# Fitting a nanobody to a bacterial Aha1-like protein

The starting design is a 126-residue nanobody that rests all three of its binding loops on the Activator of Hsp90 ATPase homologue 1/2-like C-terminal domain-containing protein from Corynebacterium callunae.

Target sequence: MPSEFSTSTFGFIARPPADVYEAIANPEQLSRYFTTGGARGRLISGDTVTWDFADFPGAFPVQVVQATEAEKIELLWGEEGDLHTVTFEFAPIDEKTRTKLTITESLAGIWHQPA

Starting nanobody: QVQLVESGGGSVQAGGSLRLSCAASGNTLRDYNLGWFRQAPGKEREGVAALRPIFGLPYYADSVKGRFTVSLDNAKNTVYLQMNSLKPEDTALYYCAAGPPYKAGRALRPESYDYWGQGTQVTVSA

Predicted starting complex, target first:
């Protein structure tokens, strides 16, 4: 694992995986805590959605590489030439009443760019 | 726009601990990529730790991993750097930095950050 090009963290949430997934995938819910300028488009595999941050001009495109209900979301975003991958993994705990959310961010393609 | 003020620097013996604070005004830090950098005399500024606060994603330079911890207190709009097991090599001027969330390419690179504090000095005696 590249140390300075990748990082991961996890947390435990007292909600079912489907609910935790929805809080990220649903643009109305996401905008309550993250996209302070709004978000347009549900996270659906293969789509490009738009995230906006009130403190920064302009909306920002986000490519949805994978969005598997209640299991995994993988996004590719960033400026051209500096794209990075963010992965959300939703693991059920206590008979699906709780979730272990693991979040990983890594630089897309830079670490393993062959000629 | 955001204004950043570092504090908590000082002199400490090797093996000691310090906690640096970076208080922000103007805008909430919740949406920012946050970083701590340091510069020793005669050396280039180097990334030490970074944090994407909304998801708690930390980054650390190999030289400080396991000894330093970055965190954010949203209620106080303040980012912290807890520095344990300090070494003379950690002696430097430490800077807090904030950048937009979409510029998180290399979190320990200064080019990812738009706003900078004036720095707080940390001196570690042998």
């Amino acid at each position: 694992m590249p140390s300075e090009f990748s990082t991961s963290t996890f947390g435990f949430i007292a909600r079912p995986p489907a609910d935790v997934y929805e809080a990220i995938a649903n643009p109305e819910q996401l905008s309550r805590y993250f996209t302070t300028g709004g978000a347009r488009g549900r996270l659906i595999s293969g789509d490009t959605v738009t995230w906006d941050f009130a403190d920064f001009p302009g909306a920002f495109p986000v490519q949805v590489v994978q969005a598997t209900e209640a299991e995994k979301i993988e996004l590719l975003w960033g400026e051209e030439g500096d794209l990075h991958t963010v992965t959300f993994e939703f693991a059920p705990i206590d008979e699906k009443t709780r979730t272990k959310l693991t979040i990983t961010e890594s630089l897309a393609g830079i670490w393993h760019q062959p000629a | 726009q955001v204004q950043l003020v570092e504090s908590g620097g000082g002199s400490v013996q090797a093996g000691g601990s310090l906690r640096l604070s970076c208080a922000a005004s103007g805008n909430t830090l919740r949406d920012y990529n946050l970083g701590w950098f340091r510069q020793a005399p005669g050396k280039e500024r180097e990334g030490v730790a970074a944090l994407r606060p909304i998801f708690g994603l930390p980054y650390y330079a190999d030289s400080v991993k396991g000894r330093f911890t970055v965190s954010l207190d949203n209620a106080k709009n303040t980012v912290y750097l807890q520095m344990n097991s300090l070494k003379p090599e950690d002696t430097a001027l430490y800077y807090c930095a904030a950048g937009p969330p979409y510029k998180a390419g290399r979190a320990l690179r200064p080019e990812s950050y738009d706003y900078w504090g004036q720095g707080t000095q940390v001196t570690v005696s042998a």

Residues are numbered sequentially along each chain, without an antibody numbering scheme. In the nanobody's CDR1, Asp31 hydrogen bonds to target Thr36, and Tyr32 leans on target Phe56. CDR2 sets Ile54 and Phe55 against a hydrophobic patch that includes target Phe34, while its Arg52 forms a salt bridge with target Glu105. CDR3 lays Pro100, Pro101 and Tyr102 across the target's Phe53, Phe56 and Phe60.

Each trial makes one or more substitutions in the incumbent, the best design so far. All structures and changes in binding described here are computed predictions, and none has been measured.

## The aromatic patches and the neighbouring strand

Trial 1 changes tyrosine 32 and tyrosine 59 to asparagine, and the variant is predicted to bind more weakly. In the incumbent, Tyr32 touches target Phe56, while Tyr59 lies along target Ser6 and Thr7 and hydrogen bonds to Glu105. The variant cannot be placed reliably, but asparagine probably lacks the surface and reach to replace one or both rings.

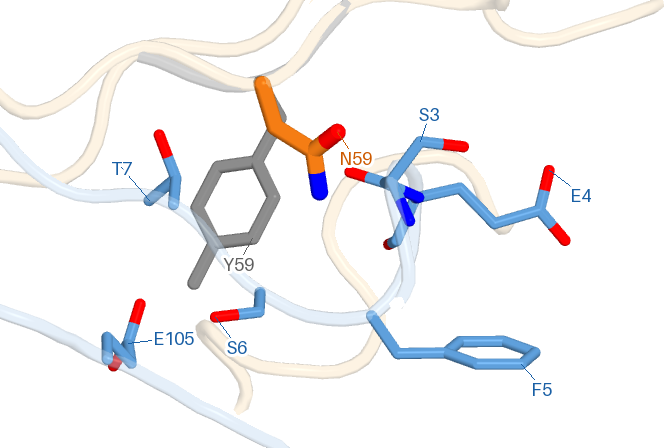
Tyrosine 59 (gray) to asparagine (orange), overlaid on the incumbent's pose, with target residues including Ser6, Thr7 and Glu105 in blue. Here and below, any dashes link polar atoms that lie close in one sampled model; the text counts only contacts that most of the models share.

Trial 2 takes proline 101 to valine and arginine 106 to isoleucine, and this pair is predicted to bind more tightly. Val101 keeps proline's contacts with target Phe53 and Phe56 and adds Trp77. Ile106 gives up a salt bridge to target Glu4, but stays against Phe5 and reaches Leu107. Broader hydrophobic contact may outweigh the lost charge pair, though neither substitution can be credited alone. Both carry forward.

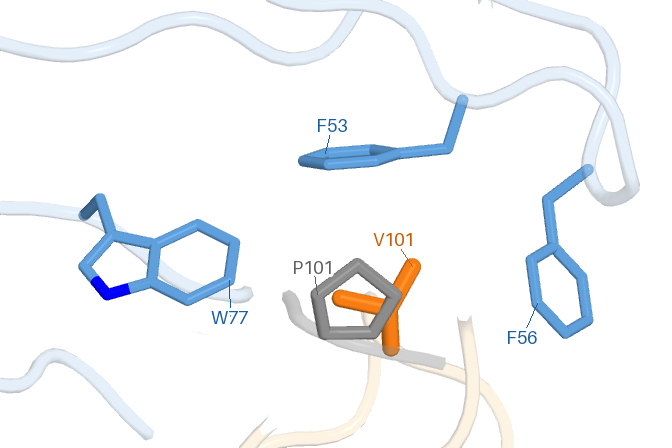
Proline 101 to valine, beside target Phe53, Phe56 and Trp77.

With arginine 52 to lysine, phenylalanine 55 to tyrosine and leucine 57 to isoleucine, trial 3 is predicted to bind far more weakly. These conservative-looking substitutions alter the salt bridge partner of target Glu105, the ring against target Phe88 and Ile103, and the side chain covering the target strand from Thr7 to Thr9. No dependable pose emerges, so the cause is uncertain, although burying a new hydroxyl among hydrophobic residues could be costly.

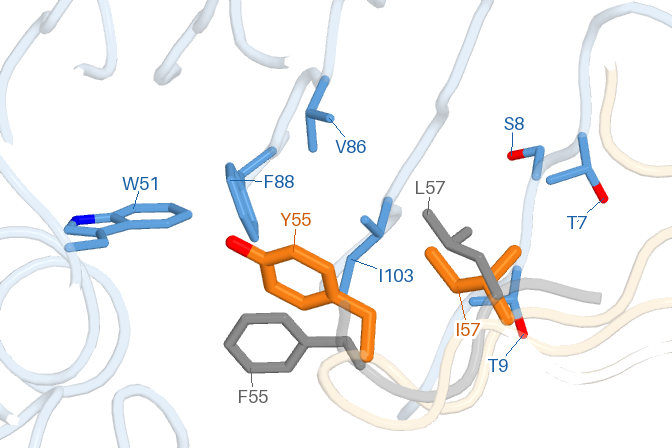
Phenylalanine 55 to tyrosine and leucine 57 to isoleucine, overlaid on the incumbent's pose near target Thr7, Thr9, Phe88 and Ile103.

Trial 4 combines proline 58 to alanine with valine 101 to arginine, and the prediction is weaker binding. Ala58 preserves the backbone hydrogen bond to target Thr7. Arg101 trades target Trp77 for Phe60, and the binder's Asp31 loses its hydrogen bonds to target Thr36 and Asp55. A charged side chain may suit this aromatic patch poorly, and losing proline could also loosen CDR2.

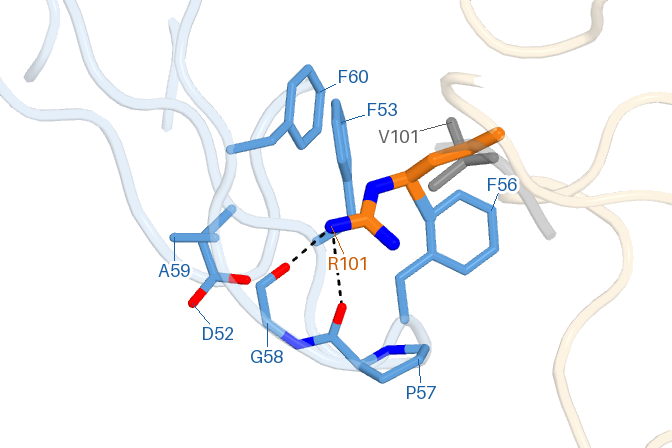
Valine 101 to arginine, with target Phe53, Phe56 and Phe60.

## CDR3 and the acidic loop

Trial 5 makes a single substitution, glycine 105 to arginine, and is predicted to bind more tightly. Glycine's backbone hydrogen bonds to target Asp82 and His84 give way to a salt bridge with Glu79. The target loop carries both Glu79 and Asp82, so a long, positive side chain plausibly complements it. Arg105 joins the incumbent.

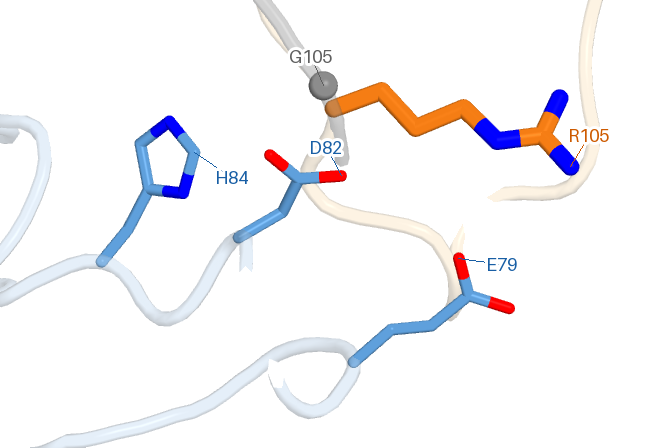
Glycine 105 to arginine, near target Glu79, Asp82 and His84.

Trial 6 changes valine 101 to alanine and returns arginine 105 to glycine and isoleucine 106 to arginine. The result is predicted to bind much more weakly. Ala101 retains target Phe53 but loses Phe56, Gly105 cannot pair with target Glu79, and Arg106 keeps only target Phe5. Thinner contact at all three positions probably adds up.

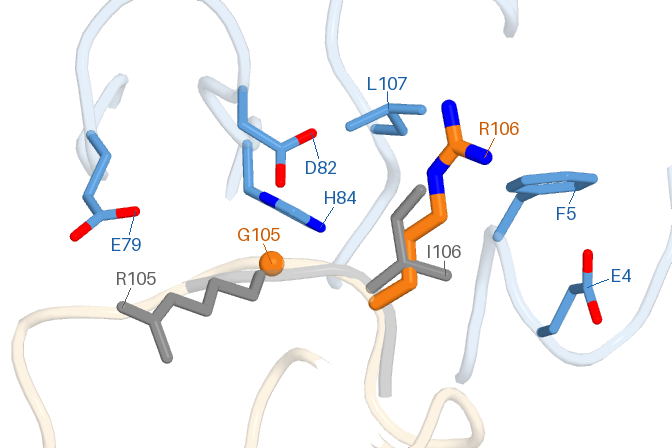
Isoleucine 106 to arginine and arginine 105 to glycine, with target Phe5, Glu79, Asp82 and Leu107.

## Around the target's Asp55 and Phe56

In trial 7, aspartate 31 to serine comes with proline 58 to threonine, and predicted binding falls sharply. The incumbent's Asp31 hydrogen bonds to target Thr36 and the backbone of Asp55, and nestles against Phe53 and Phe56. Serine only grazes target Asp55 and Phe56. Thr58 keeps the backbone bond to target Thr7, although contacts elsewhere in CDR2 rearrange, so either substitution could contribute.

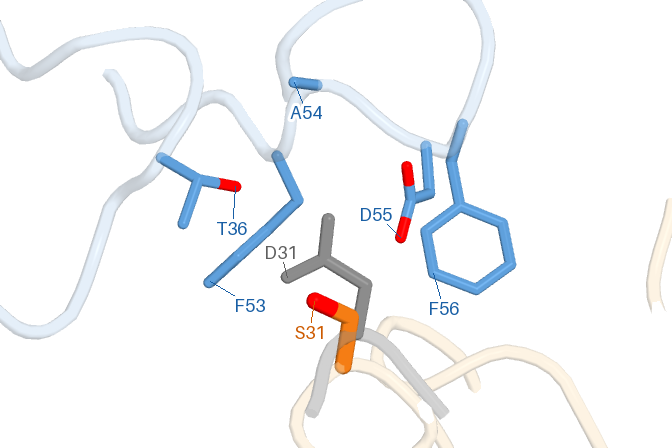
Aspartate 31 to serine, beside target Thr36, Asp55 and Phe56.

Trial 8 changes tyrosine 102 and isoleucine 106 to leucine, giving a design predicted to bind far more weakly. Leu102 still meets target Phe56 and Phe60, and Leu106 keeps target Phe5 and Leu107 while losing Glu4. CDR1 also sheds some contact with target Thr36 and Asp55. These modest differences do not explain so large a drop.

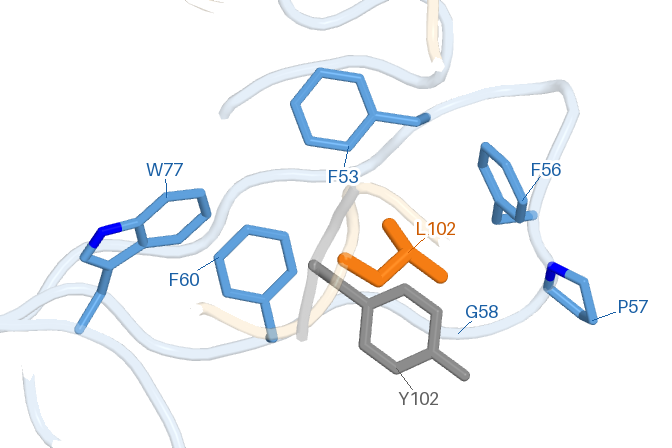
Tyrosine 102 to leucine, with target Phe56, Phe60 and Trp77.

Asparagine 27 to histidine and aspartate 31 to valine make up trial 9, which is predicted to bind more weakly. His27 hardly reaches target Asp55, where asparagine rests. Val31 still touches target Phe53 and Asp55 but makes none of aspartate's hydrogen bonds. Removing a negative charge near target Asp55 might seem helpful, yet any relief appears too small to offset the losses.

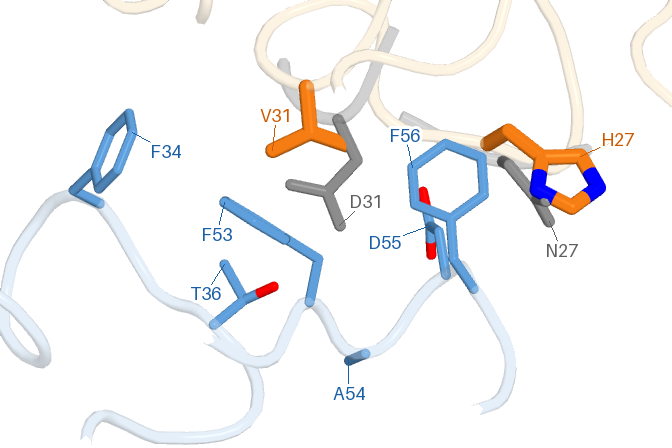
Aspartate 31 to valine and asparagine 27 to histidine, near target Thr36, Phe53 and Asp55.

Trial 10 makes aspartate 31 to serine on its own, and the variant is predicted to bind more weakly. The hydrogen bonds disappear, leaving only glancing contact with target Thr36, Asp55 and Phe56. Aspartate therefore seems worth keeping despite the nearby like charge. The drop is smaller than in trial 7, suggesting that Thr58 adds a cost there.

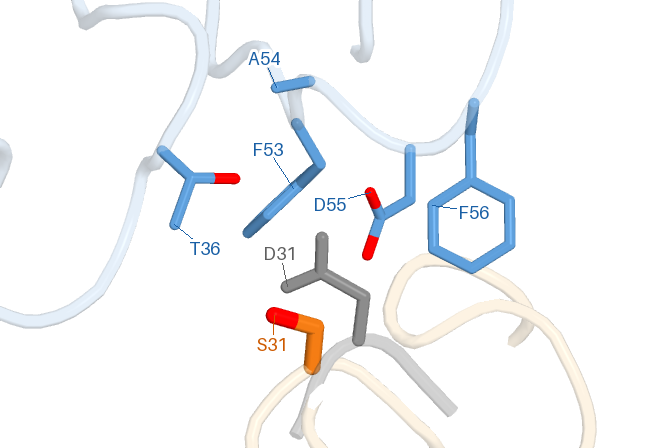
Aspartate 31 to serine, with target Thr36 and the stretch from Phe53 to Phe56.

Trial 11 brings together valine 101 to serine, tyrosine 102 to glycine and arginine 105 to phenylalanine. Much weaker binding is predicted, and the variant's position on the target is uncertain. The substitutions remove side chains that cover target Phe53, Phe56 and Phe60, along with the charge that pairs with Glu79, probably leaving CDR3 with little grip.

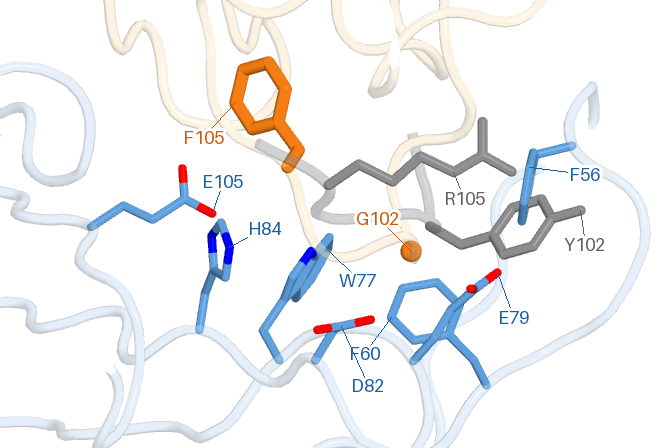
Tyrosine 102 to glycine and arginine 105 to phenylalanine, near target Phe56, Phe60, Glu79 and Asp82.

## CDR2 and the target's sheet

Trial 12 changes threonine 28 to isoleucine, isoleucine 54 to tyrosine and tyrosine 59 to tryptophan, and is predicted to bind more tightly. Where threonine only brushes target Asp55, Ile28 rests against it and adds a backbone hydrogen bond. Tyr54 keeps target Phe34 and Val86, exchanges Trp51 and Trp77 for Phe88 and Ile103, and hydrogen bonds to Glu105. Trp59 loses tyrosine's bond to that glutamate but spreads along the target strand, bonding to Thr7 and the backbone of Ser8.

Large rings with a hydrogen bond donor seem well suited to this partly hydrophobic, partly polar surface. The whole nanobody also shifts, however, and the gain cannot be assigned to one substitution. All three enter the incumbent.

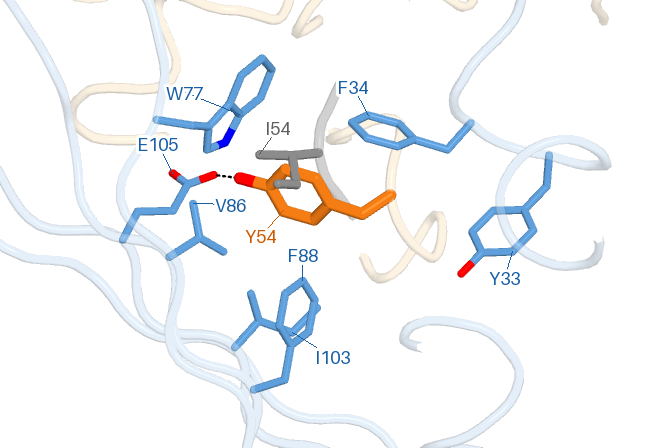
Isoleucine 54 to tyrosine, among target Phe34, Val86, Phe88, Ile103 and Glu105.

## The flanking loops and the aromatic centre

Trial 13 pairs asparagine 27 to leucine with isoleucine 106 to threonine, and the design is predicted to bind far more weakly. Asn27 has only a marginal contact with target Asp55, and leucine finds no lasting partner. Thr106 touches target Leu107 in place of Phe5 and Ser6. The pose moves and the binder's Asp31 loses its bonds to the target backbone at Ala54 and Asp55, so part of the cost may be indirect.

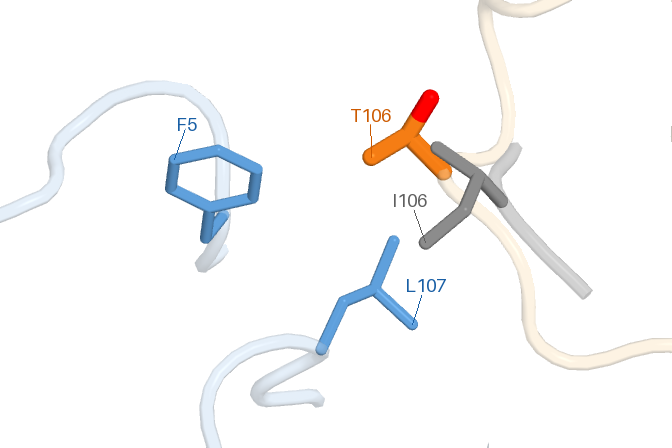
Isoleucine 106 to threonine near target Phe5 and Leu107, with the incumbent overlaid on the variant's pose.

For trial 14, aspartate 31 to leucine and alanine 107 to phenylalanine, the prediction is much weaker binding. Leucine's side chain cannot reproduce aspartate's hydrogen bonds around target Thr36, Ala54 and Asp55. Ala107 only skims target Thr7 and Glu105, but that need not mean there is room for a ring. Without a trustworthy pose, both explanations remain tentative.

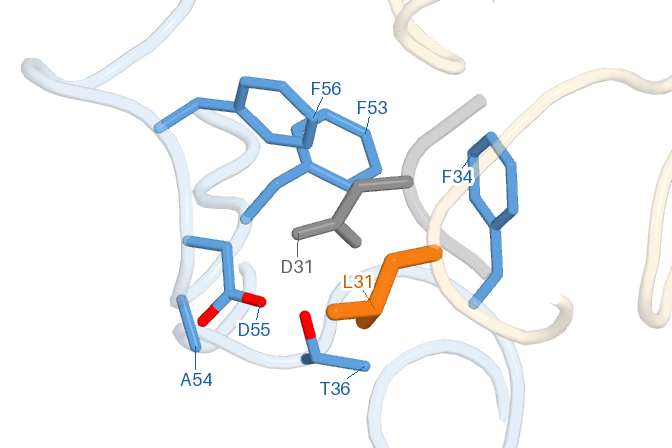
Aspartate 31 to leucine, beside target Thr36, Ala54 and Asp55.

Trial 15 takes tyrosine 102 and alanine 104 to glycine and is predicted to bind far more weakly. In the incumbent, Tyr102 spans target Phe56, Phe60, Trp77, Gly78 and Glu79, while Ala104 touches target His84. The variant has no well-defined placement. Two glycines would strip away that side-chain contact and probably make the loop more flexible.

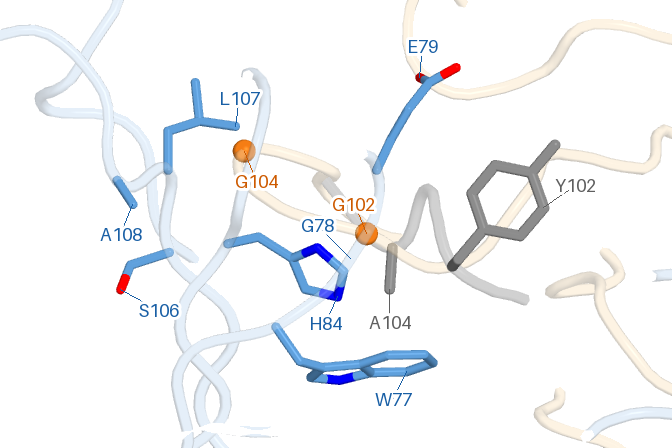
Tyrosine 102 and alanine 104 to glycine, overlaid on the incumbent's pose near target Trp77, Glu79 and His84.

Tyrosine 54 to aspartate and valine 101 to methionine follow in trial 16, with a steep loss in predicted binding. The new contacts cannot be read with confidence. Asp54 would replace a ring on hydrophobic residues with a negative charge near target Glu105, a likely mismatch. Methionine may also fit poorly where the compact Val101 meets target Phe34, Phe53 and Trp77.

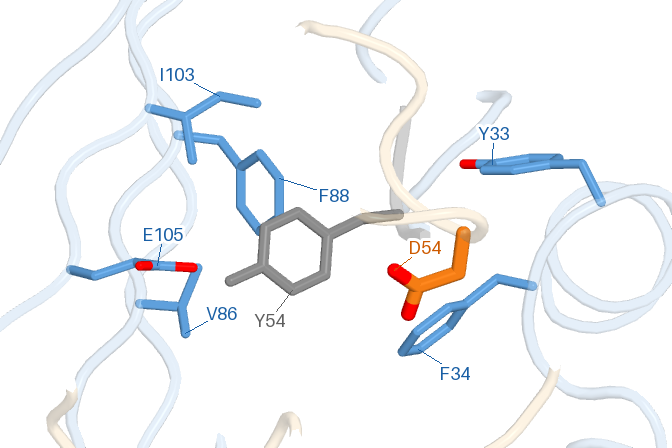
Tyrosine 54 to aspartate, overlaid on the incumbent's pose among target Phe34, Phe88 and Glu105.

Trial 17 changes only proline 100 to tryptophan, and the variant is predicted to bind far more weakly. Proline sits against target Phe56, whereas the tryptophan variant yields no convincing arrangement. The bulky ring may not fit, or CDR3 may depend on proline to hold its shape.

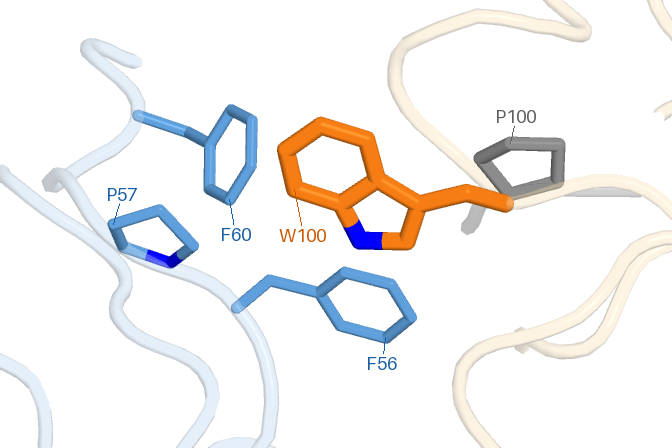
Proline 100 to tryptophan, with target Phe56, Pro57 and Phe60.

## The interface as a whole

The best design comes from trial 12 and is predicted to bind far more tightly than the start, with moderate confidence in its modelled interface. It carries threonine 28 to isoleucine, isoleucine 54 to tyrosine, tyrosine 59 to tryptophan, proline 101 to valine, glycine 105 to arginine and arginine 106 to isoleucine.

Final nanobody: QVQLVESGGGSVQAGGSLRLSCAASGNILRDYNLGWFRQAPGKEREGVAALRPYFGLPWYADSVKGRFTVSLDNAKNTVYLQMNSLKPEDTALYYCAAGPVYKARIALRPESYDYWGQGTQVTVSA

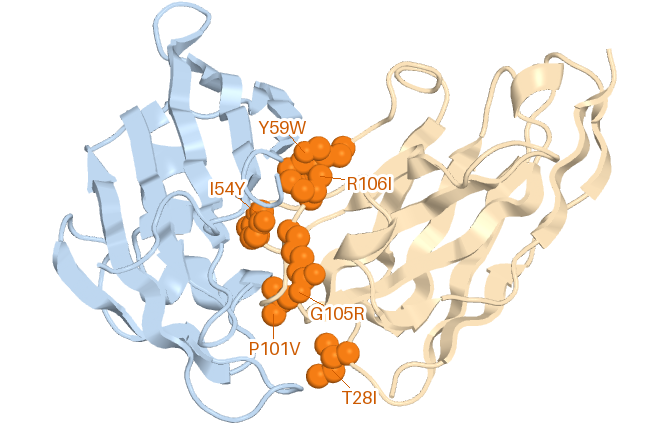
The final complex, with the target in pale blue, the nanobody in pale orange and side chains that differ from the start as orange spheres.

The predictions favor broad hydrophobic coverage with well-placed polar groups. In CDR2, that means aromatic hydrogen bond donors at 54 and 59, facing target Glu105 and the strand around Thr7. Alongside them, the binder's Phe55 and Leu57 cover hydrophobic surface, and Arg52 pairs with target Glu105. In CDR3, the favored set is Pro100, a compact hydrophobic residue at 101 and tyrosine at 102 against the target's aromatic cluster, with isoleucine at 106 beside target Phe5. Most of these preferences, like that for Ile28 against target Asp55, rest on substitutions made in groups.

The clearest evidence comes from single substitutions, which favor aspartate at 31 for its hydrogen bonds, proline over tryptophan at 100, and arginine at 105 facing the target's acidic loop, where it pairs with Asp82 in the final pose. The predictions argue against trimming the binder's contacting aromatic rings, placing charges at 54 or 101, and giving up Asp31 merely because another acid lies nearby.